Q: The target is a TATA-box-binding protein-like sequence from Cottioidei: MEDSVLERYFQKNSSRAEPEEAFMDLLPDELLTLCKDNSQNVSAEFPAQPETPVTPVTFVTPETRDRQQPDIVFQIHNVVSTIKLGCSLDLLHIGRRARNTEYRPKVFQALTMRIRKPPTTAQFYKSGSMVCLGAKSEEQSRVAAWRFFRIMQKLGLPVRFLDFKIQNIVASCETFPVRLEQLARYQPCSYQPELFKGLHLRVVPSATVTMFSSGKMVVSGAKSLDAVRRALGTMCSIVRRFGR

The starting design is a 93-residue minibinder: SDEEVEKIKKQLKVKFEKLEKKKEEADPDQAALYQNLIDALKKLITDPSALEEVIEVENMIISSIIEKGQGEEIVELQMLVNQIKVLIEELNQ

Predicted complex (target, then binder):
């Protein structure tokens, strides 16, 4: 006899035919590879290195510059992604059959679902759109989105995994103290320290970098890790001359 | 329909109250940013060009949260802002 829908829903981590392996067998091989290769730390595939221009330690970037090129180590705080499930969803029905959900249509039209591996949140809409939040890498976001899709599929819904897109990456890194007032004189930027201590610079194509005098930088609005790397690299290059 | 519009307005009121609570719990510099976000989102109800202002202010709040070591609050903030934007879009259809 079945256990509960909860057991199947939660990917039964025991009995049925090596349960975690059975769940992993349902994932595309590409995603399984990403899960196995995903370390706990997201670096720009460069080693974690100090980037100080005073003591250049690493020079591994293939860009043509002839100087040392520090590797930028950053922390991802959130990856927001979306998919289309390709069919309409009965959110009330789903909310009754899945335990880790909250559906309060008087408060909001989407059903909220959470999973622990990776620890993420999904919001499902009647249209079949899904928003995935809380991942700490692009790979985690895709794996999470796939697992949310599989849960819907295991509930018997005729869902598909369509149009996966990274919508927003929030990341940060530490550099060195910076003279923001001097930087603002030489660079088109938004800096009003009476209102907000951070200096804002828009960087291609949609990312914004906020620079604090302490050396902390925050990237928001980026749609790929490459965009994060470019935004941080651009800001590091700009601020190098304004170090304390 | 009129009934759906009133339902959406009630949902928006609840979400704005959550933002007001975040403002009340924040320190003074973050509270000012939350007020700017609330104002920009209210402007977005009638003026679609306010979306750029909403994005900018949200980025300022995100940056402040991270600078203060409060990074665990990012997901909740972004979820709440996204919910408000979705409701506004549906209100205008």
């Amino acid at each position: 006899m079945e256990d509960s829908v909860l057991e199947r829903y939660f990917q039964k981590n025991s009995s049925r035919a090596e349960p975690e392996e059975a769940f992993m067998d349902l994932l595309p091989d590409e995603l399984l590879t990403l899960c196995k290769d995903n370390s706990q730390n997201v670096s720009a595939e460069f080693p974690a290195q100090p980037e100080t221009p005073v003591t250049p330690v690493t020079f591994v970037t293939p860009e043509t510059r002839d100087r040392q090129q520090p590797d930028i180590v950053f922390q991802i705080h959130n990856v927001v992604s979306t998919i289309k499930l390709g069919c309409s969803l009965d959110l009330l029905h789903i909310g009754r059959r899945a335990r880790n959900t909250e559906y309060r249509p008087k408060v909001f039209q989407a059903l909220t679902m959470r999973i622990r591996k990776p620890p993420t949140t999904a919001q499902f809409y009647k249209s079949g759109s899904m928003v995935c939040l809380g991942a700490k890498s692009e790979e985690q976001s895709r794996v999470a989105a796939w697992r949310f899709f599989r849960i819907m599929q295991k509930l018997g819904l005729p869902v598909r995994f369509l149009d996966f897109k990274i919508q927003n990456i929030v990341a940060s890194c530490e550099t060195f103290p910076v003279r923001l007032e001097q930087l603002a004189r030489y660079q088109p930027c938004s800096y009003q320290p009476e209102l907000f201590k951070g200096l804002h610079l828009r960087v291609v194509p949609s990312a914004t970098v906020t620079m604090f005098s302490s050396g902390k930088m925050v990237v928001s609005g980026a749609k790929s890790l490459d965009a994060v790397r470019r935004a941080l690299g651009t800001m590091c290059s700009i601020v190098r001359r304004f170090g304390r | 329909s009129d009934e759906e519009v009133e339902k959406i307005k009630k949902q928006l009121k609840v979400k704005f109250e959550k933002l007001e609570k975040k403002k009340e719990e924040a320190d003074p510099d973050q509270a000012a940013l939350y007020q700017n976000l609330i104002d920009a989102l209210k402007k977005l109800i009638t003026d679609p060009s306010a979306l750029e202002e909403v994005i900018e202010v949200e980025n300022m709040i995100i940056s402040s949260i991270i600078e203060k070591g409060q990074g665990e609050e990012i997901v909740e903030l972004q979820m709440l802002v996204n919910q408000i934007k979705v409701l506004i879009e549906e209100l205008n259809q």

How does it sit?

A: Every structure and binding effect here is inferred by computation, not observed. Binder helices 3 and 4 lie across the target's strands, while helices 1 and 4 meet its P105 to Q109 loop. The binder's L33 and M60 touch target F196.

Q: Are K to E at position 15 and M to Q at 79 likely to strengthen binding?

A: No, they probably weaken it. Binder K15 lies against target F108, and M79 against target Q123, but the variant has no reliable placement. Reversing a charge or making a greasy side chain polar could each be responsible. The starting design remains the template.

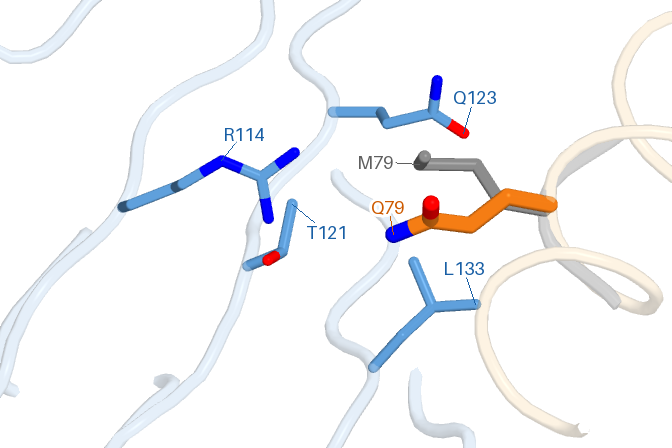
M to Q at 79, overlaid on the earlier pose near target R114, T121, Q123 and L133, with the old side chain gray, the new orange and target residues blue. In every panel, a dashed line is a polar contact in that particular model; the text follows the consensus of the predictions, so the two can differ.

Q: Would N to T at 59 with G to S at 71 hurt the binder's grip?

A: No, the predicted grip improves greatly. T59 keeps the hydrogen bond to target S220 and adds contact with T208. S71 rests against target H77, which glycine only grazes. Both small side chains may improve the fit, but the pose also shifts, so neither gets sole credit. This becomes the template.

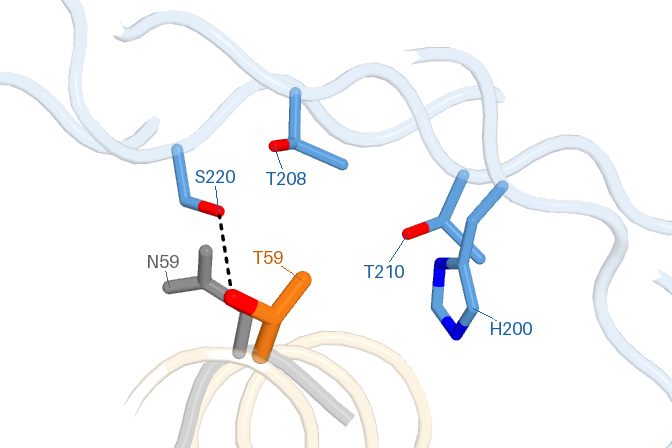
N to T at 59, with target H200, T208, T210 and S220.

Q: Do M to K at 60 and S to P at 71 improve or worsen binding?

A: Neither; the prediction looks neutral, and the template stays. Despite a shifted pose, position 60 still touches target F196 and H200, and 71 still touches H77. Lysine's long hydrocarbon stem can plausibly stand in for methionine.

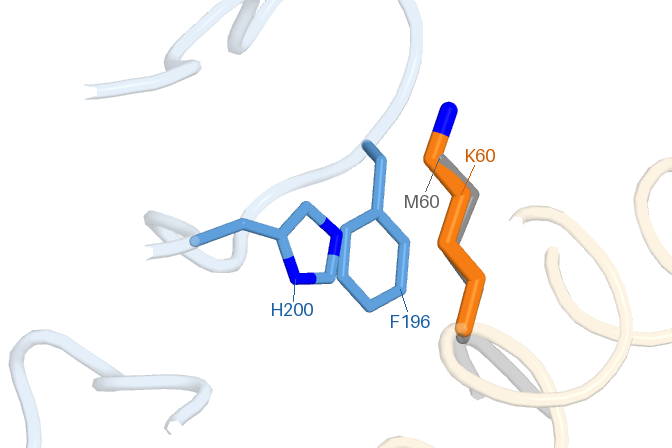
M to K at 60, with target F196 and H200.

Q: With S to M at 63 and E to Y at 90, would the binder lose grip?

A: Yes, its modelled grip loosens. Two hydrogen bonds disappear, from S63 to target T210 and from E90 to target Q109. Y90 still touches Q109, and M63 reaches target K216 and M217, but the binder moves, breaking T59's contact with T208 and S71's with H77. Methionine may be too bulky here.

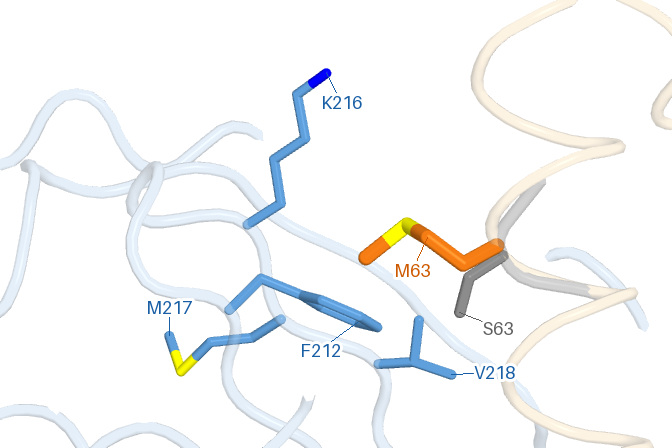
S to M at 63, with the old binder overlaid on the new pose, near target F212, K216, M217 and V218.

Q: Do K to A at 18 and Q to F at 83 weaken the interaction?

A: Yes, they are predicted to. Position 18 has no lasting target contact either way. Q83 lies against target F108, whereas F83 meets A110 and Q123. The pose shifts, gaining contacts along helix 4 but losing some on helix 1, including Q11's hydrogen bond to the target P105 backbone. The ring may disturb how the binder holds this loop.

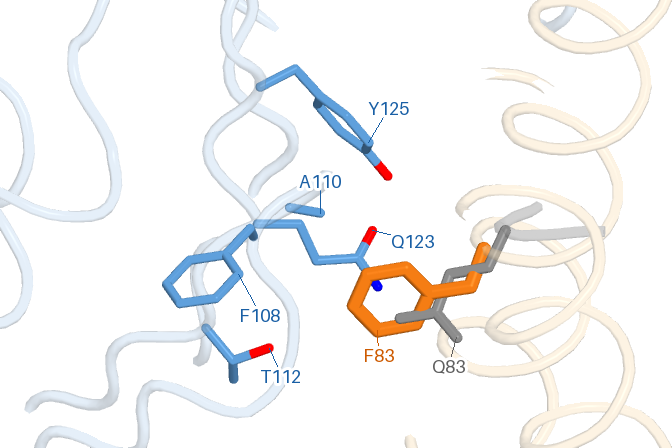
Q to F at 83, with target F108, A110, T112, Q123 and Y125.

Q: Does the binder bind better with T to N at 59 and M to H at 60?

A: No, it is predicted to bind far worse, with no dependable pose. The template's T59 touches target T208 and S220, and its M60 touches F196 and H200. Restoring asparagine undoes part of the earlier successful pair, and histidine may fit less readily than flexible methionine or lysine.

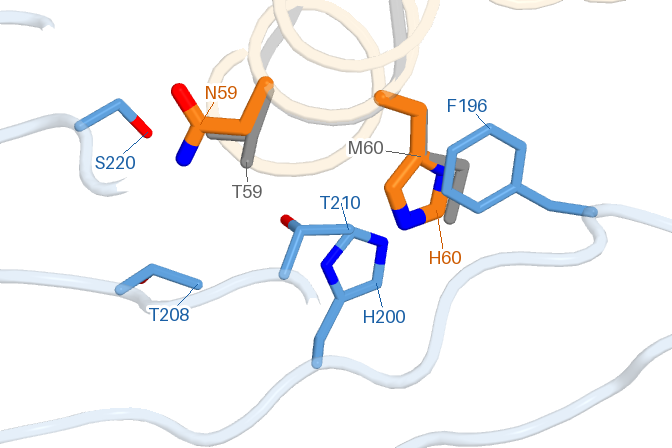
T to N at 59 and M to H at 60, overlaid on the earlier pose near target F196, H200, T208, T210 and S220.

Q: Are I to N at 66 and V to M at 86 likely to strengthen binding?

A: No, they probably weaken it severely. I66 sits against target H77 and V218, and V86 against F108; the variant's placement is uncertain. A polar amide on a greasy patch could be costly, as could a longer side chain beside F108.

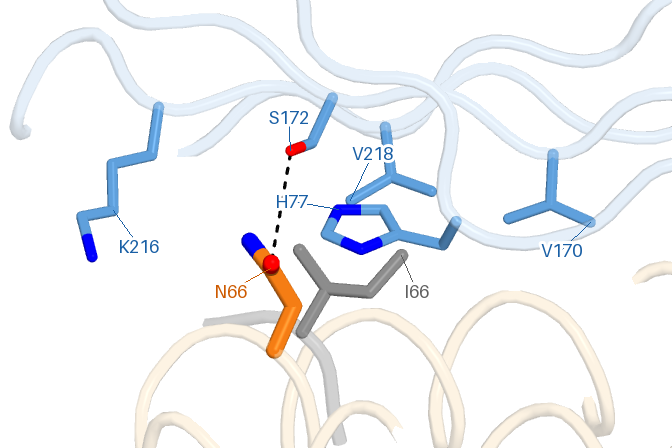
I to N at 66, with target H77, V170, S172, K216 and V218.

Q: Would T to R at 46 with N to L at 82 hurt the grip?

A: No, they are expected to improve it. Position 46 stays clear of the target. N82 only brushes target L6, Q123 and Y125, while L82 settles against Y9 and V131. Leucine covering these hydrophobic groups is the likelier cause, though it isn't tried alone. Both swaps enter the template.

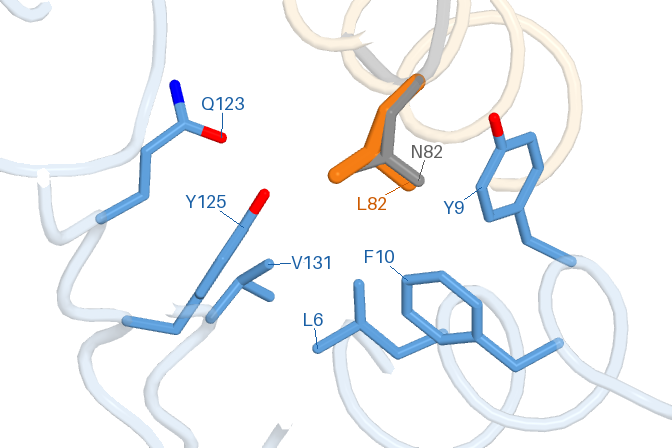
N to L at 82, with target L6, Y9, F10, Q123, Y125 and V131.

Q: Do T to E at 59 and E to D at 89 improve or worsen binding?

A: They worsen predicted binding. E59 adds a hydrogen bond to target T208, but E89's salt bridge to target R8 and contact with V5 vanish. In the shifted pose, D89 only skims target F23. Aspartate may be too short to hold R8.

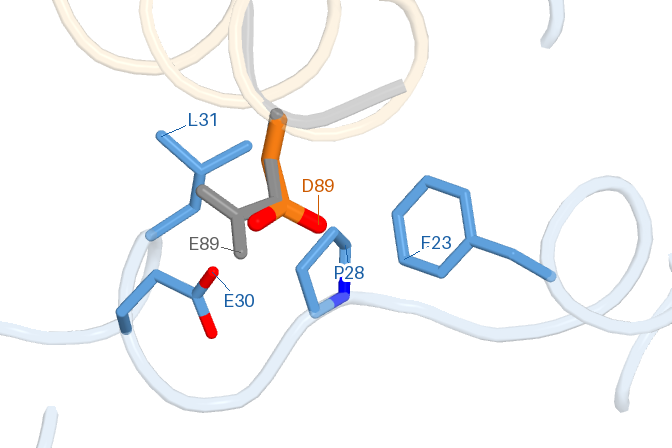
E to D at 89, with the old binder overlaid on the new pose, near target F23, P28, E30 and L31.

Q: Would the binder lose grip with L to F at 87 and Q to N at 93?

A: Yes, the computed grip loosens. Either residue at 87 touches target F108, and position 93 remains marginal, near the target's N-terminus. Binder Q11 even gains a hydrogen bond to the target K106 backbone, so the contacts don't explain the decline.

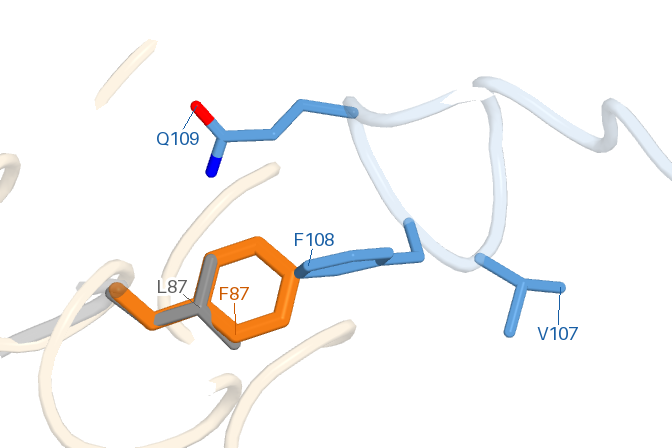
L to F at 87, with target V107, F108 and Q109.

Q: Do Q to R at 11 and K to Y at 15 weaken the interaction?

A: Yes, sharply in the prediction, which finds no trustworthy pose. The template's Q11 and K15 together cover target P105 through F108. Larger side chains may crowd that loop, and arginine could be repelled by target K106.

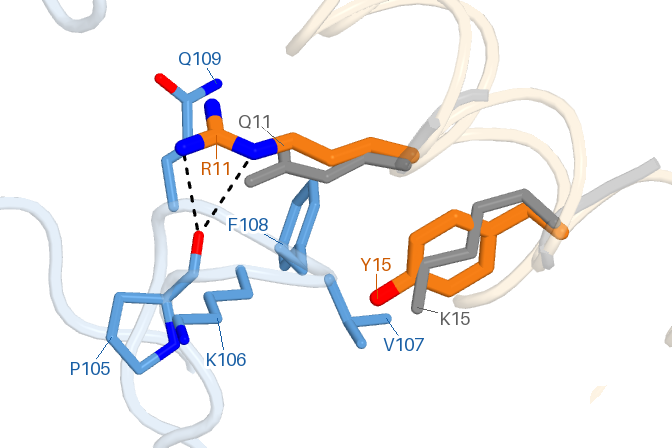
Q to R at 11 and K to Y at 15, with target P105, K106, V107, F108 and Q109.

Q: Does it bind better with Q to G at 11 and T to L at 59?

A: No, predicted binding is about the same, so the template holds. G11 gives up the hydrogen bond to target P105, while binder V14 picks up target V107. L59 keeps target T208 and adds H200, but I62 loses target V170 and L82 loses V131. Gains and losses may cancel.

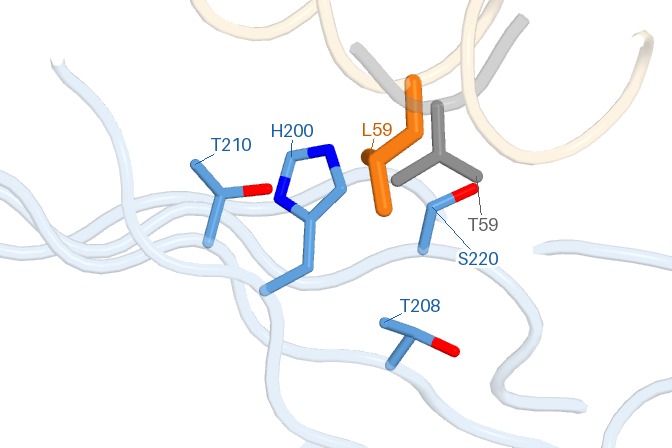
T to L at 59, with target H200, T208, T210 and S220.

Q: Are E to W at 67 and M to Y at 79 likely to strengthen binding?

A: No, they probably weaken it greatly. E67 has a salt bridge to target K197 and touches F212; W67 meets K216 instead. Y79 keeps methionine's partners, target Q123 and L133. The binder shifts, gaining a hydrogen bond from E56 to target S190 but parting L82 from V131. One or both rings may be too large.

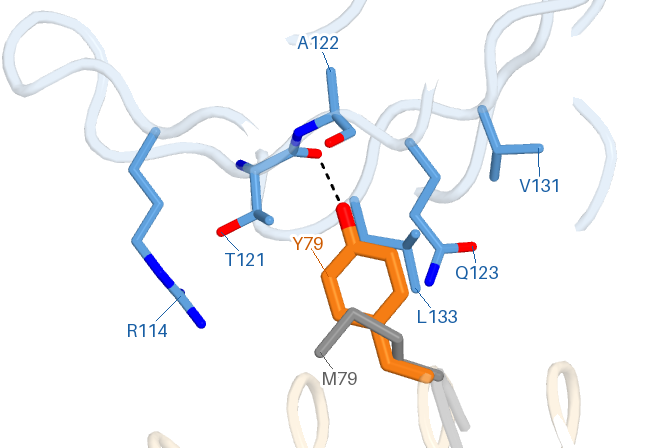
M to Y at 79, with target R114, T121, A122, Q123, V131 and L133.

Q: Would K to R at 7 with Q to S at 93 hurt the grip?

A: No, modelled binding holds steady, and the template is unchanged. Position 7 only grazes target P105 either way, and S93 drops a faint contact with target M1 and V5. Such peripheral positions probably contribute little.

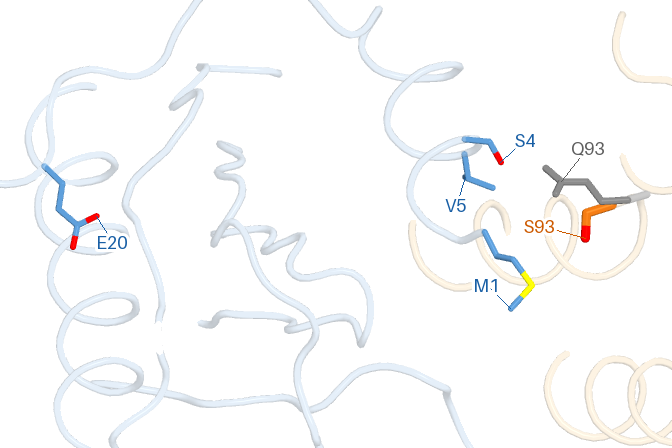
Q to S at 93, with target M1, S4, V5 and E20.

Q: Do I to F at 65 and E to N at 67 improve or worsen binding?

A: They improve it in the prediction, and both are kept. Neither residue at 65 makes lasting contact with the target. N67 stays against target F212 but loses the salt bridge to K197, so that bridge seems dispensable. The contacts leave the gain unexplained.

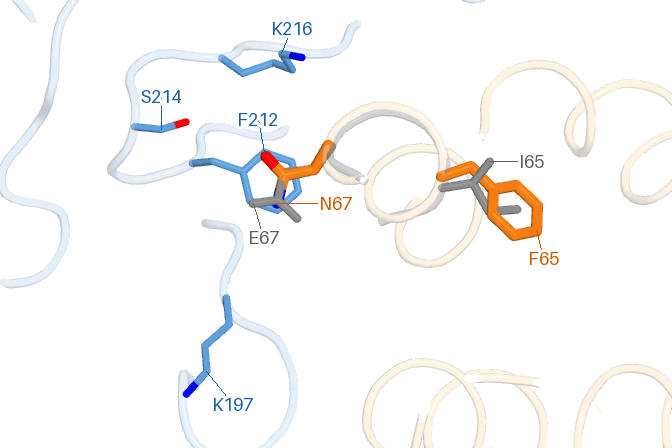
E to N at 67 and I to F at 65, with target K197, F212, S214 and K216.

Q: Which design comes out best?

A: That last variant, which carries R46, T59, F65, N67, S71 and L82. It has a confidently modelled interface and is predicted to bind far better than the start: SDEEVEKIKKQLKVKFEKLEKKKEEADPDQAALYQNLIDALKKLIRDPSALEEVIEVETMIISSFINKGQSEEIVELQMLVLQIKVLIEELNQ

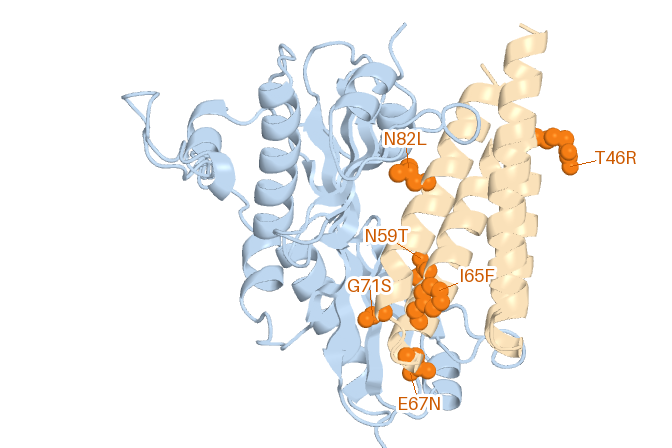
The final complex, with the target pale blue, the binder pale orange and side chains differing from the start as orange spheres.

Q: What does this target want from a binder?

A: Swaps come in pairs, so single-position lessons are inferences. The predictions favor moderately sized hydrophobic side chains: binder I66 against target H77 and V218, M79 against Q123, L82 against Y9 and V131, and V86 and L87 around F108. They also favor compact residues at binder 59, 63, 67 and 71, facing target T208, T210, F212 and H77, though leucine at 59 and proline at 71 seem tolerated. Position 60 suits a long, flexible chain beside target F196.

Polar contacts worth keeping are binder S63 to target T210, E89 to R8 and E90 to Q109. The predictions discourage aromatic rings at binder 15, 67, 79, 83 and 87, extra bulk at 11 and 63, polar replacements at 66 and 79, and a shorter acid at 89.